Scientist: The target is a protein-tyrosine-phosphatase from Arcicella: MFSFFQKKRDKNNPLFSNIHTDVHSHLIPGVDDGSPDMETSLQFLKALNNLGFKKIITTPHVMTDFYPNTSKDLIEKYNTLKERLVLENIDIDLQLGAEYFLDENFEHLIKNDDLLTFGDNHILIEMSFIEPYRELHQVLFNLISKGYKPILAHPERYPYFVNKLNKLDNIKDMGCAFQVNVLSLTNYYGKVVNKLAMQLFANNMVEFIGTDLHHNRHLSAIQNFPANMQKLVEKTKNLNNTL

The starting binder is a nanobody: QVQLVESGGGPVEAGGSLRLSCAASGRIGSYPLFAWFRQAPGKEREFLSVLEWGSRSTSIADSVKGRFTMSRDPAKITVYLQMNGLKPEDTAVYYCAAMGADGYIGYRSPENYDDWGQGTQVTVSS

The predicted pose of the binder on its target:
Amino acid sequence: MFSFFQKKRDKNNPLFSNIHTDVHSHLIPGVDDGSPDMETSLQFLKALNNLGFKKIITTPHVMTDFYPNTSKDLIEKYNTLKERLVLENIDIDLQLGAEYFLDENFEHLIKNDDLLTFGDNHILIEMSFIEPYRELHQVLFNLISKGYKPILAHPERYPYFVNKLNKLDNIKDMGCAFQVNVLSLTNYYGKVVNKLAMQLFANNMVEFIGTDLHHNRHLSAIQNFPANMQKLVEKTKNLNNTL
Amino acid sequence: QVQLVESGGGPVEAGGSLRLSCAASGRIGSYPLFAWFRQAPGKEREFLSVLEWGSRSTSIADSVKGRFTMSRDPAKITVYLQMNGLKPEDTAVYYCAAMGADGYIGYRSPENYDDWGQGTQVTVSS
Repeated sequence: MFSFFQKKRDKNNPLFSNIHTDVHSHLIPGVDDGSPDMETSLQFLKALNNLGFKKIITTPHVMTDFYPNTSKDLIEKYNTLKERLVLENIDIDLQLGAEYFLDENFEHLIKNDDLLTFGDNHILIEMSFIEPYRELHQVLFNLISKGYKPILAHPERYPYFVNKLNKLDNIKDMGCAFQVNVLSLTNYYGKVVNKLAMQLFANNMVEFIGTDLHHNRHLSAIQNFPANMQKLVEKTKNLNNTL
Repeated sequence: QVQLVESGGGPVEAGGSLRLSCAASGRIGSYPLFAWFRQAPGKEREFLSVLEWGSRSTSIADSVKGRFTMSRDPAKITVYLQMNGLKPEDTAVYYCAAMGADGYIGYRSPENYDDWGQGTQVTVSS
């Protein structure tokens, strides 16, 4: 490490220590488009801990046909990863959830109470980038009626919400919380995503902040997170610490 | 990265139909979006359609809506563009492209696509 040339940030003041808990990452090895293997998962966990996170809620994809992960298989692989953390003396609290793609199979998972939750009965959901799920309101109603607390992942990344803050207000009125990706506060996903993320913060619509870490390009960008955006995140009334 | 190979182009009479294929290989699981573009001589690349591999959701450009449709075959790892009611102004080189997860919001813009095929010529005569 070239610490002399990289001393823009005090390493005794980790970037995300105020948030404490990262929610939304893809660290279960080999199950989705995140970490491909155990070694990479361990490296990512060490790096997140060094950034100030003490608790990590990892949320692999569950999606019919494309990521057909079952709760049983995810729990087994999660337990294997936890065992490696203990063996390597990595002091981090790792928890398992899932990022559920809204589809008809997800509606069956609700009915069967076959959902990986985290924190106080929270569940992370996502939708197509092309179009919103037609039955979104019914899904939210069903989740809430069963006592689940739905969180919509990265609403700032859906093109159909650009200039449609009223639609996002309606989703929150149904009782859905929002999780914004930390890199959306930079230009990593582009100016359009950044603008919508900033609007969500300005309107007090954000409950959770997460890395959505998949690969080394994400990690590098997170490690170089701008100090002015760190101060913005520190001033939010996020709920990450309650998870 | 993914390799893309288009086929199915060629000459066709006005009012006719063609089905373009784009066979994909490589790291398909990291590429959630596939798109068709075309480029007529002296023109910029024009967005035609996008398909989200996992959900099969599609979006079709207004200029070809009702005439062109996009689909996939997961067994052959192939996306298709069905073109009906072809007109002389549809004459162009047609390109298949793939985009990784980080670029989703800009799927109509060719600069956001990571991998491209070589293109296939469609020539519509009257």

Where do they meet?

Colleague: Numbering runs sequentially along each chain, not by an antibody scheme. The binder's CDR2 loop meets target Asp65, Phe66, Phe101 and Ser128 through Glu131, while CDR1 reaches Tyr67. CDR3 extends to target Arg157, Pro159, Tyr188 through Val193, and His218. All structures and outcomes here come from computation, not from measurements of binding.

Scientist: The best design so far is our template. What happens with Gly29 to Tyr in CDR1, plus Glu52 to Leu and Trp53 to Asn in CDR2?

Colleague: Predicted binding is reduced. Tyr29 adds packing against target Tyr67, and Asn53 still meets Phe66. Leu52, however, cannot make glutamate's hydrogen bonds to target Ser128 and the Phe129 backbone, one possible cost among three simultaneous changes.

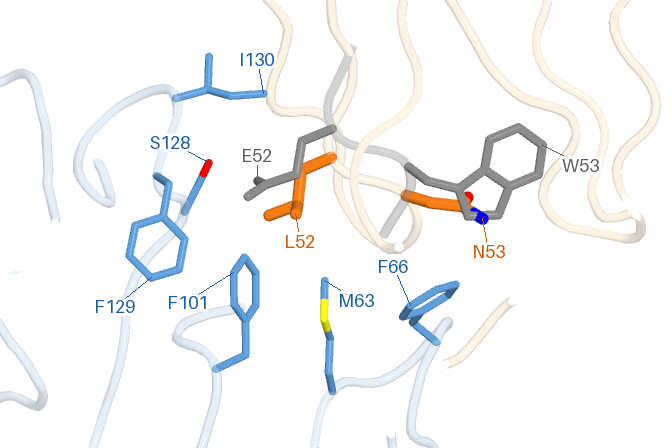
Glu52 to Leu and Trp53 to Asn near target Phe66 and Ser128, with old side chains gray, new ones orange and target residues blue. In every panel, a dashed line is a polar contact in that particular model; the text counts only contacts that most of the models share.

Scientist: And Asp102 to Leu, in CDR3?

Colleague: A large predicted loss. Leucine still lies against target Tyr188 and Tyr189 but gives up the hydrogen bonds to Tyr188 and His218. Packing alone seems insufficient here.

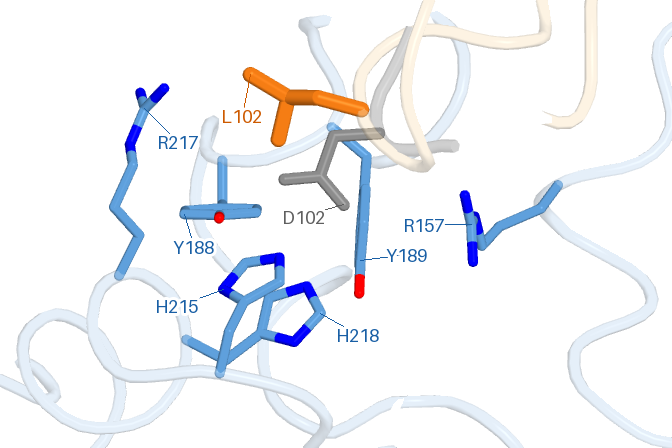
Asp102 to Leu beside target Tyr188, Tyr189 and His218.

Scientist: What about Ser57 to Lys in CDR2 with Gly106 to Tyr in CDR3?

Colleague: Predicted binding is improved, and this mutant becomes the template. Lys57 turns a hydrogen bond with target Glu131 into a salt bridge. Where glycine had no lasting contact, Tyr106 rests on target Gly190 and Val192 and hydrogen-bonds to the backbone of Lys191 and Val192. Either mutation, or both, could be responsible.

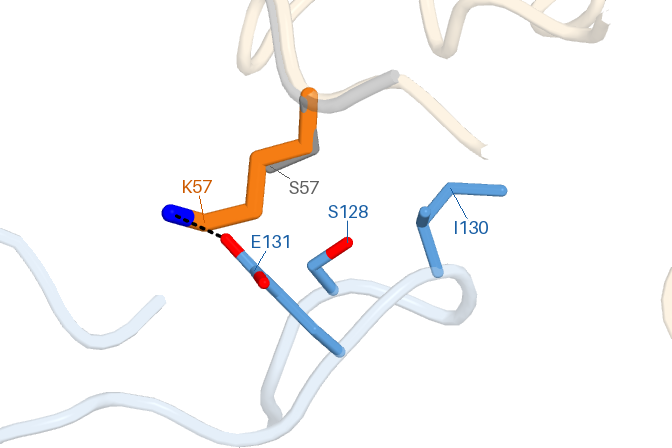
Ser57 to Lys beside target Ser128, Ile130 and Glu131.

Scientist: How does Asp102 to Val fare?

Colleague: It is far inferior by the score. In this template, aspartate pairs with target Arg217 as well as hydrogen-bonding to Tyr188 and His218. Nonpolar valine keeps only the packing against Tyr188.

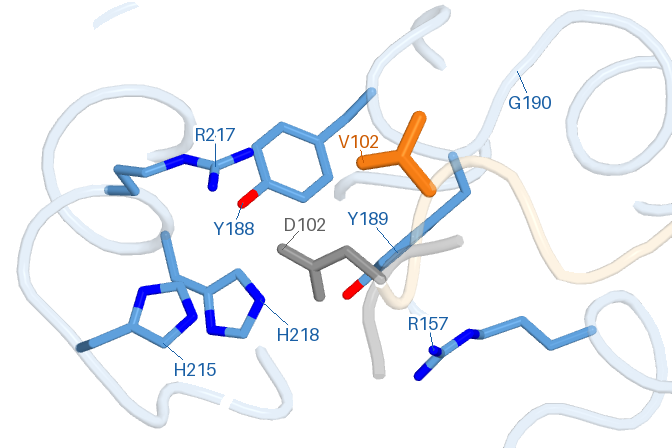
Asp102 to Val among target Tyr188, Arg217 and His218.

Scientist: Ser55 to Ala, in CDR2?

Colleague: Predicted binding is unchanged, so serine stays. Both small side chains sit against target Phe101, suggesting that the hydroxyl is dispensable.

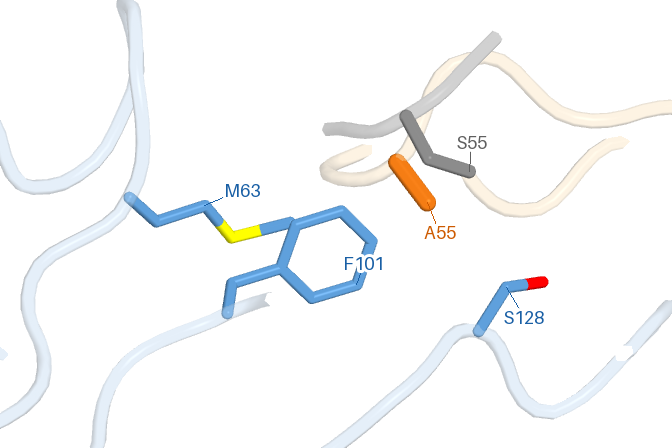
Ser55 to Ala beside target Phe101.

Scientist: What of Gly54 to Asn, Ser55 to Trp and Lys57 to Arg, all in CDR2?

Colleague: Together they are predicted to impair binding severely. Asn54 makes fuller contact with target Met63 and Phe66, and Trp55 reaches target Asp103. Arg57 keeps the salt bridge but leaves target Ser128 and Ile130, and binder Tyr107 also loses Ile130. The added bulk may disturb the loop's fit.

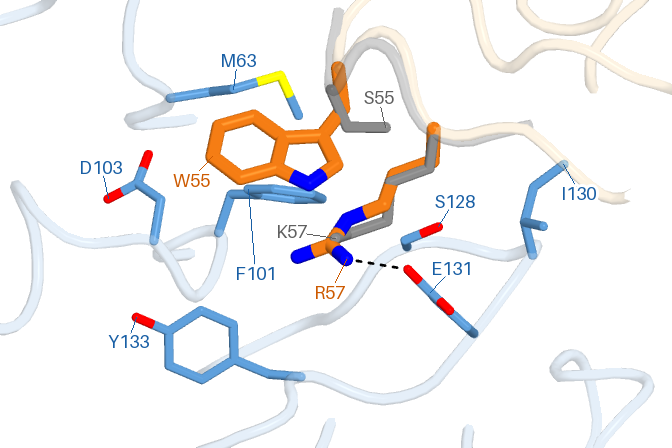
Lys57 to Arg and Ser55 to Trp near target Phe101, Asp103 and Glu131.

Scientist: And Thr58 to Tyr, in the same loop?

Colleague: There is no predicted gain or loss, and the template stands. Either residue only grazes target Ile130, so the ring apparently finds little to use.

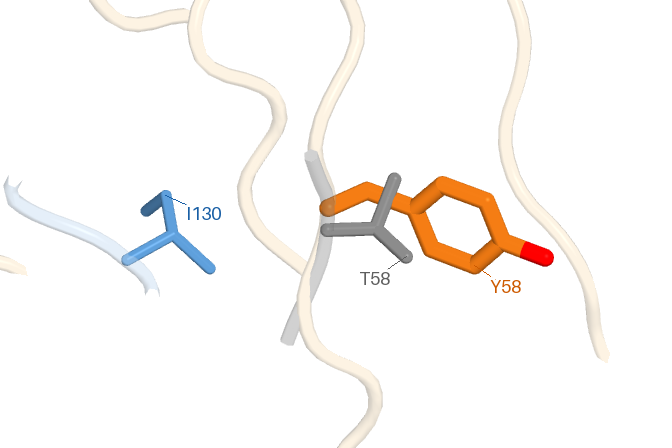
Thr58 to Tyr near target Ile130.

Scientist: What does Tyr104 to Met do in CDR3?

Colleague: It is predicted to improve binding and joins the template. Both residues lean on target Phe129, so the contacts do not explain the difference. Flexible methionine may simply fit that ring better.

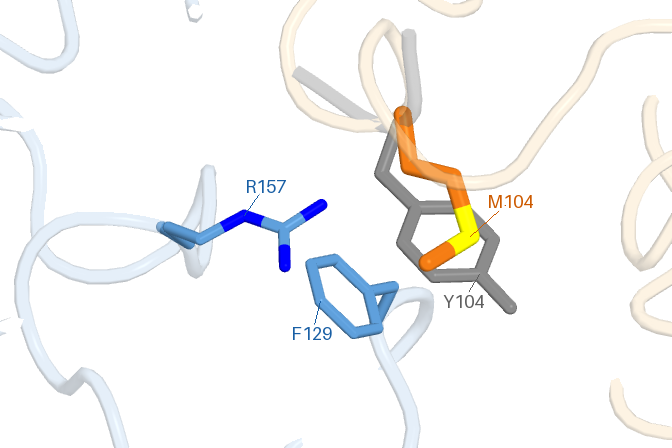
Tyr104 to Met beside target Phe129 and Arg157.

Scientist: Glu52 to Gln?

Colleague: That mutant is much less likely to bind, by the model. Glutamine keeps the hydrogen bonds to target Ser128 and Phe129 but loses Ile130, while binder Lys57 slips off Ser128. Glutamate's charge may help organize the loop, though these small contact changes hardly explain so large a drop.

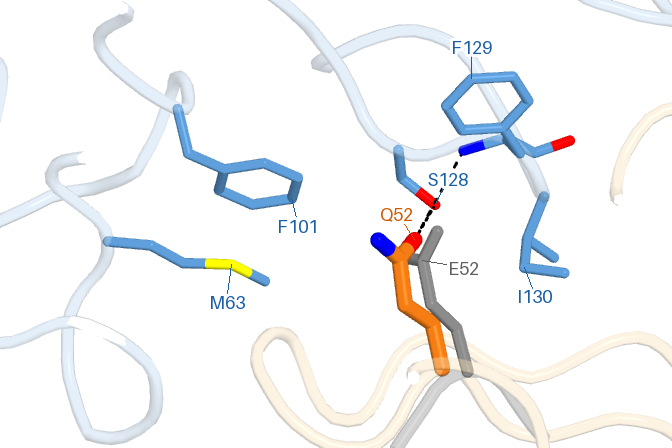
Glu52 to Gln beside target Ser128, Phe129 and Ile130.

Scientist: How about Gly29 to Glu, Lys57 to Tyr and Asp102 to Arg?

Colleague: A predicted loss. Glu29 finds no stable partner, and Tyr57 forfeits the salt bridge to target Glu131. Arg102 loses aspartate's hydrogen bonds and puts a positive charge near target Arg217. Poorer charge matching is a plausible cause, but no single mutation can be blamed.

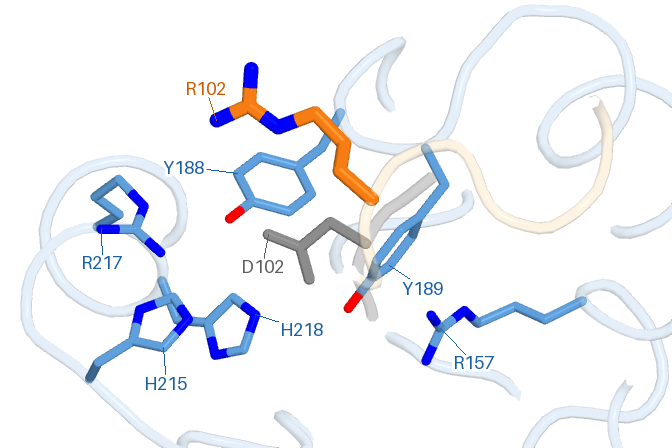
Asp102 to Arg near target Tyr188 and Arg217.

Scientist: And Ile105 to Phe, in CDR3?

Colleague: It is level by the score, so the template keeps isoleucine. The ring retains target Arg157, Tyr158, Pro159 and Val193 and adds Val162 and Val192. New hydrogen bonds appear elsewhere too, yet the extra contacts bring no clear benefit.

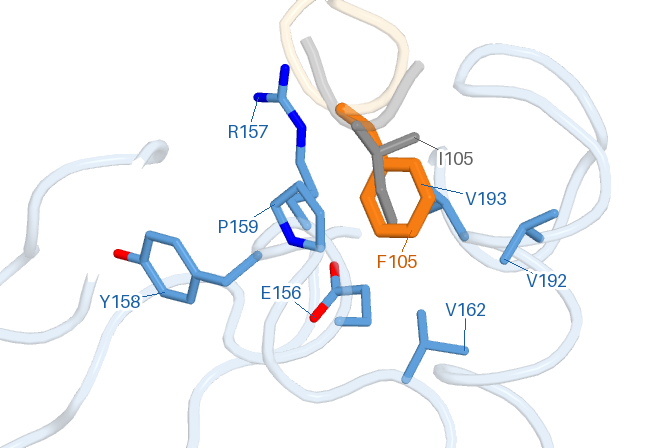
Ile105 to Phe among target Pro159, Val162, Val192 and Val193.

Scientist: What about Leu33 to Phe in CDR1, with Val50 to Ala and Ser55 to Arg in CDR2?

Colleague: Predicted binding is sharply reduced. Phe33 gains packing against target Phe129 and Ile130, and Arg55 forms a salt bridge with target Glu126. But binder Ala50 and Glu52 lose their hold on Ile130, and Lys57 loses target Ser128. The new contacts may come at the expense of CDR2's fit.

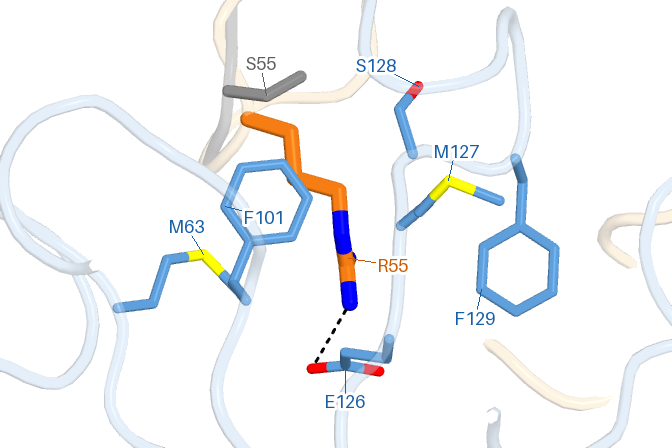
Ser55 to Arg among target Met63, Phe101, Glu126 and Ser128.

Scientist: How does Asp102 to Leu fare on the current template?

Colleague: Again, a large predicted loss. The hydrogen bonds and salt bridge vanish, and leucine only brushes target Tyr188 and Arg217. Binder Ala101, Ile105 and Tyr106 also shed contacts, suggesting that aspartate anchors the surrounding loop.

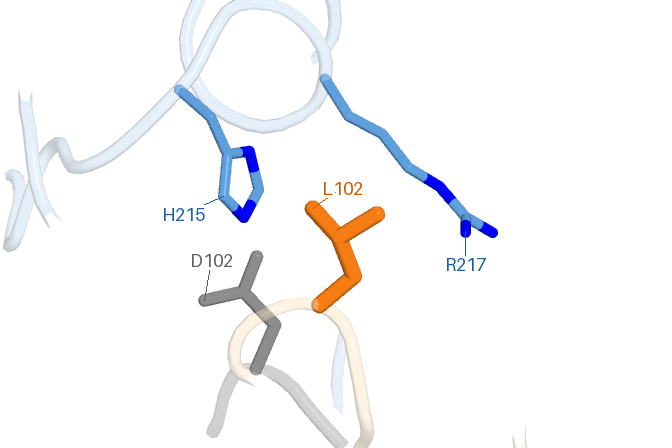
Asp102 to Leu near target His215 and Arg217, with the old binder overlaid on the new pose.

Scientist: Gly29 to Ile, with Ile105 to Phe and Asn112 to Lys in CDR3?

Colleague: Predicted binding is unchanged, as is the template. Where glycine made only glancing contact, Ile29 settles against target Asp32 and Tyr67, with a backbone hydrogen bond to the latter. Phe105 again reaches more valines, but binder Tyr106 loses its bond to target Lys191. Neither residue at 112 engages the target.

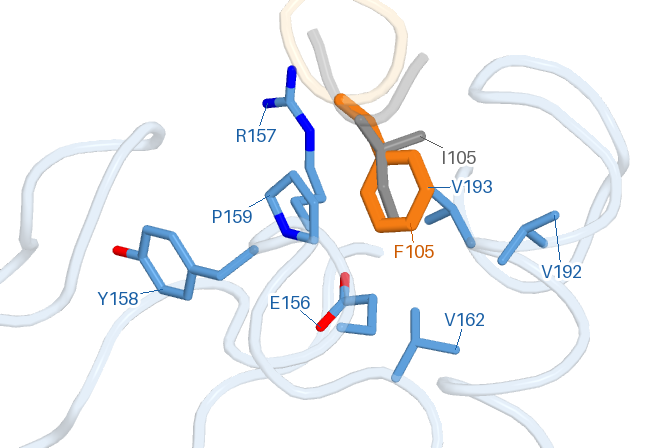
Ile105 to Phe beside target Tyr158, Pro159 and Val162.

Scientist: And Gly29 to Ile and Ile105 to Phe with Met99 to Leu, in CDR3?

Colleague: This mutant is about as likely to bind, by the model, and is not kept. Ile29 and Phe105 make the same added contacts, while position 99 has no steady partner either way. Binder Tyr107 loses target Ile130, possibly offsetting the additions.

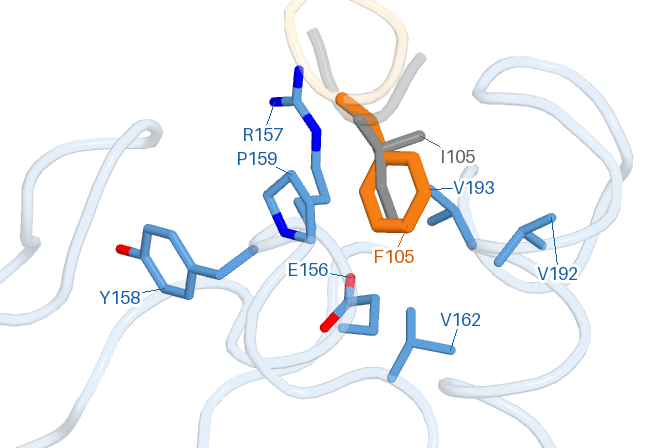
Ile105 to Phe near target Arg157, Val192 and Val193.

Scientist: What does Ser55 to Leu do?

Colleague: It is predicted to impair binding greatly. Leucine reaches beyond target Phe101 to Met63 and Ser128, while binder Lys57 loses target Ile130. With alanine tolerated, and tryptophan and arginine both in much poorer mutants, space here appears limited.

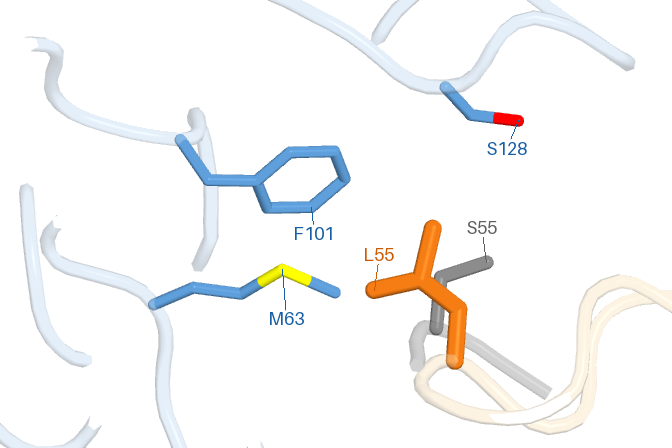
Ser55 to Leu among target Met63, Phe101 and Ser128.

Scientist: What about Gly29 to Ile, Leu33 to Met and Ile105 to Phe?

Colleague: A predicted gain, and all three enter the template. Ile29 and Phe105 repeat their added contacts. Met33 lies against target Ile130, which leucine scarcely reached, although binder Val50 and Glu52 lose that contact. The other two mutations appeared together in neutral mutants, which points toward Met33, but it is never tested alone and may depend on them.

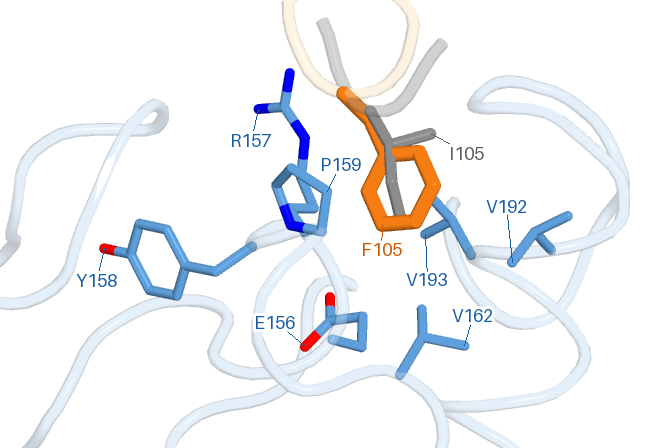
Ile105 to Phe among target Tyr158, Val162 and Val192.

Scientist: Which design is best overall?

Colleague: That one, which is far superior to the start by the score and has a confidently predicted interface. It carries Gly29 to Ile, Leu33 to Met, Ser57 to Lys, Tyr104 to Met, Ile105 to Phe and Gly106 to Tyr: QVQLVESGGGPVEAGGSLRLSCAASGRIISYPMFAWFRQAPGKEREFLSVLEWGSRKTSIADSVKGRFTMSRDPAKITVYLQMNGLKPEDTAVYYCAAMGADGMFYYRSPENYDDWGQGTQVTVSS

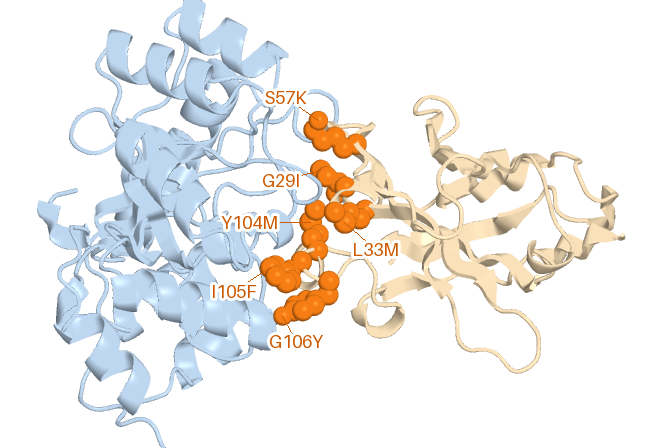
The final complex, with the target pale blue, the binder pale orange and side chains that differ from the start as orange spheres.

Scientist: So what does this target want from a binder?

Colleague: The predictions most clearly favor aspartate at 102, pairing with target Arg217 and hydrogen-bonding to Tyr188, His215 and His218. They also favor glutamate at 52 against target Ser128 and Phe129, a small residue at 55 beside Phe101, and methionine over tyrosine at 104 on Phe129.

With support only from combinations, they favor lysine at 57 facing target Glu131, tyrosine at 106 along the backbone around Val192, and methionine at 33 on Ile130. Hydrophobic Ile29 and Phe105 fit against target Tyr67 and the valine patch respectively, without a demonstrated benefit of their own.

The things to avoid are nonpolar or positive residues at 102, loss of the charge at 52, and bulk at 55, even when it adds contacts.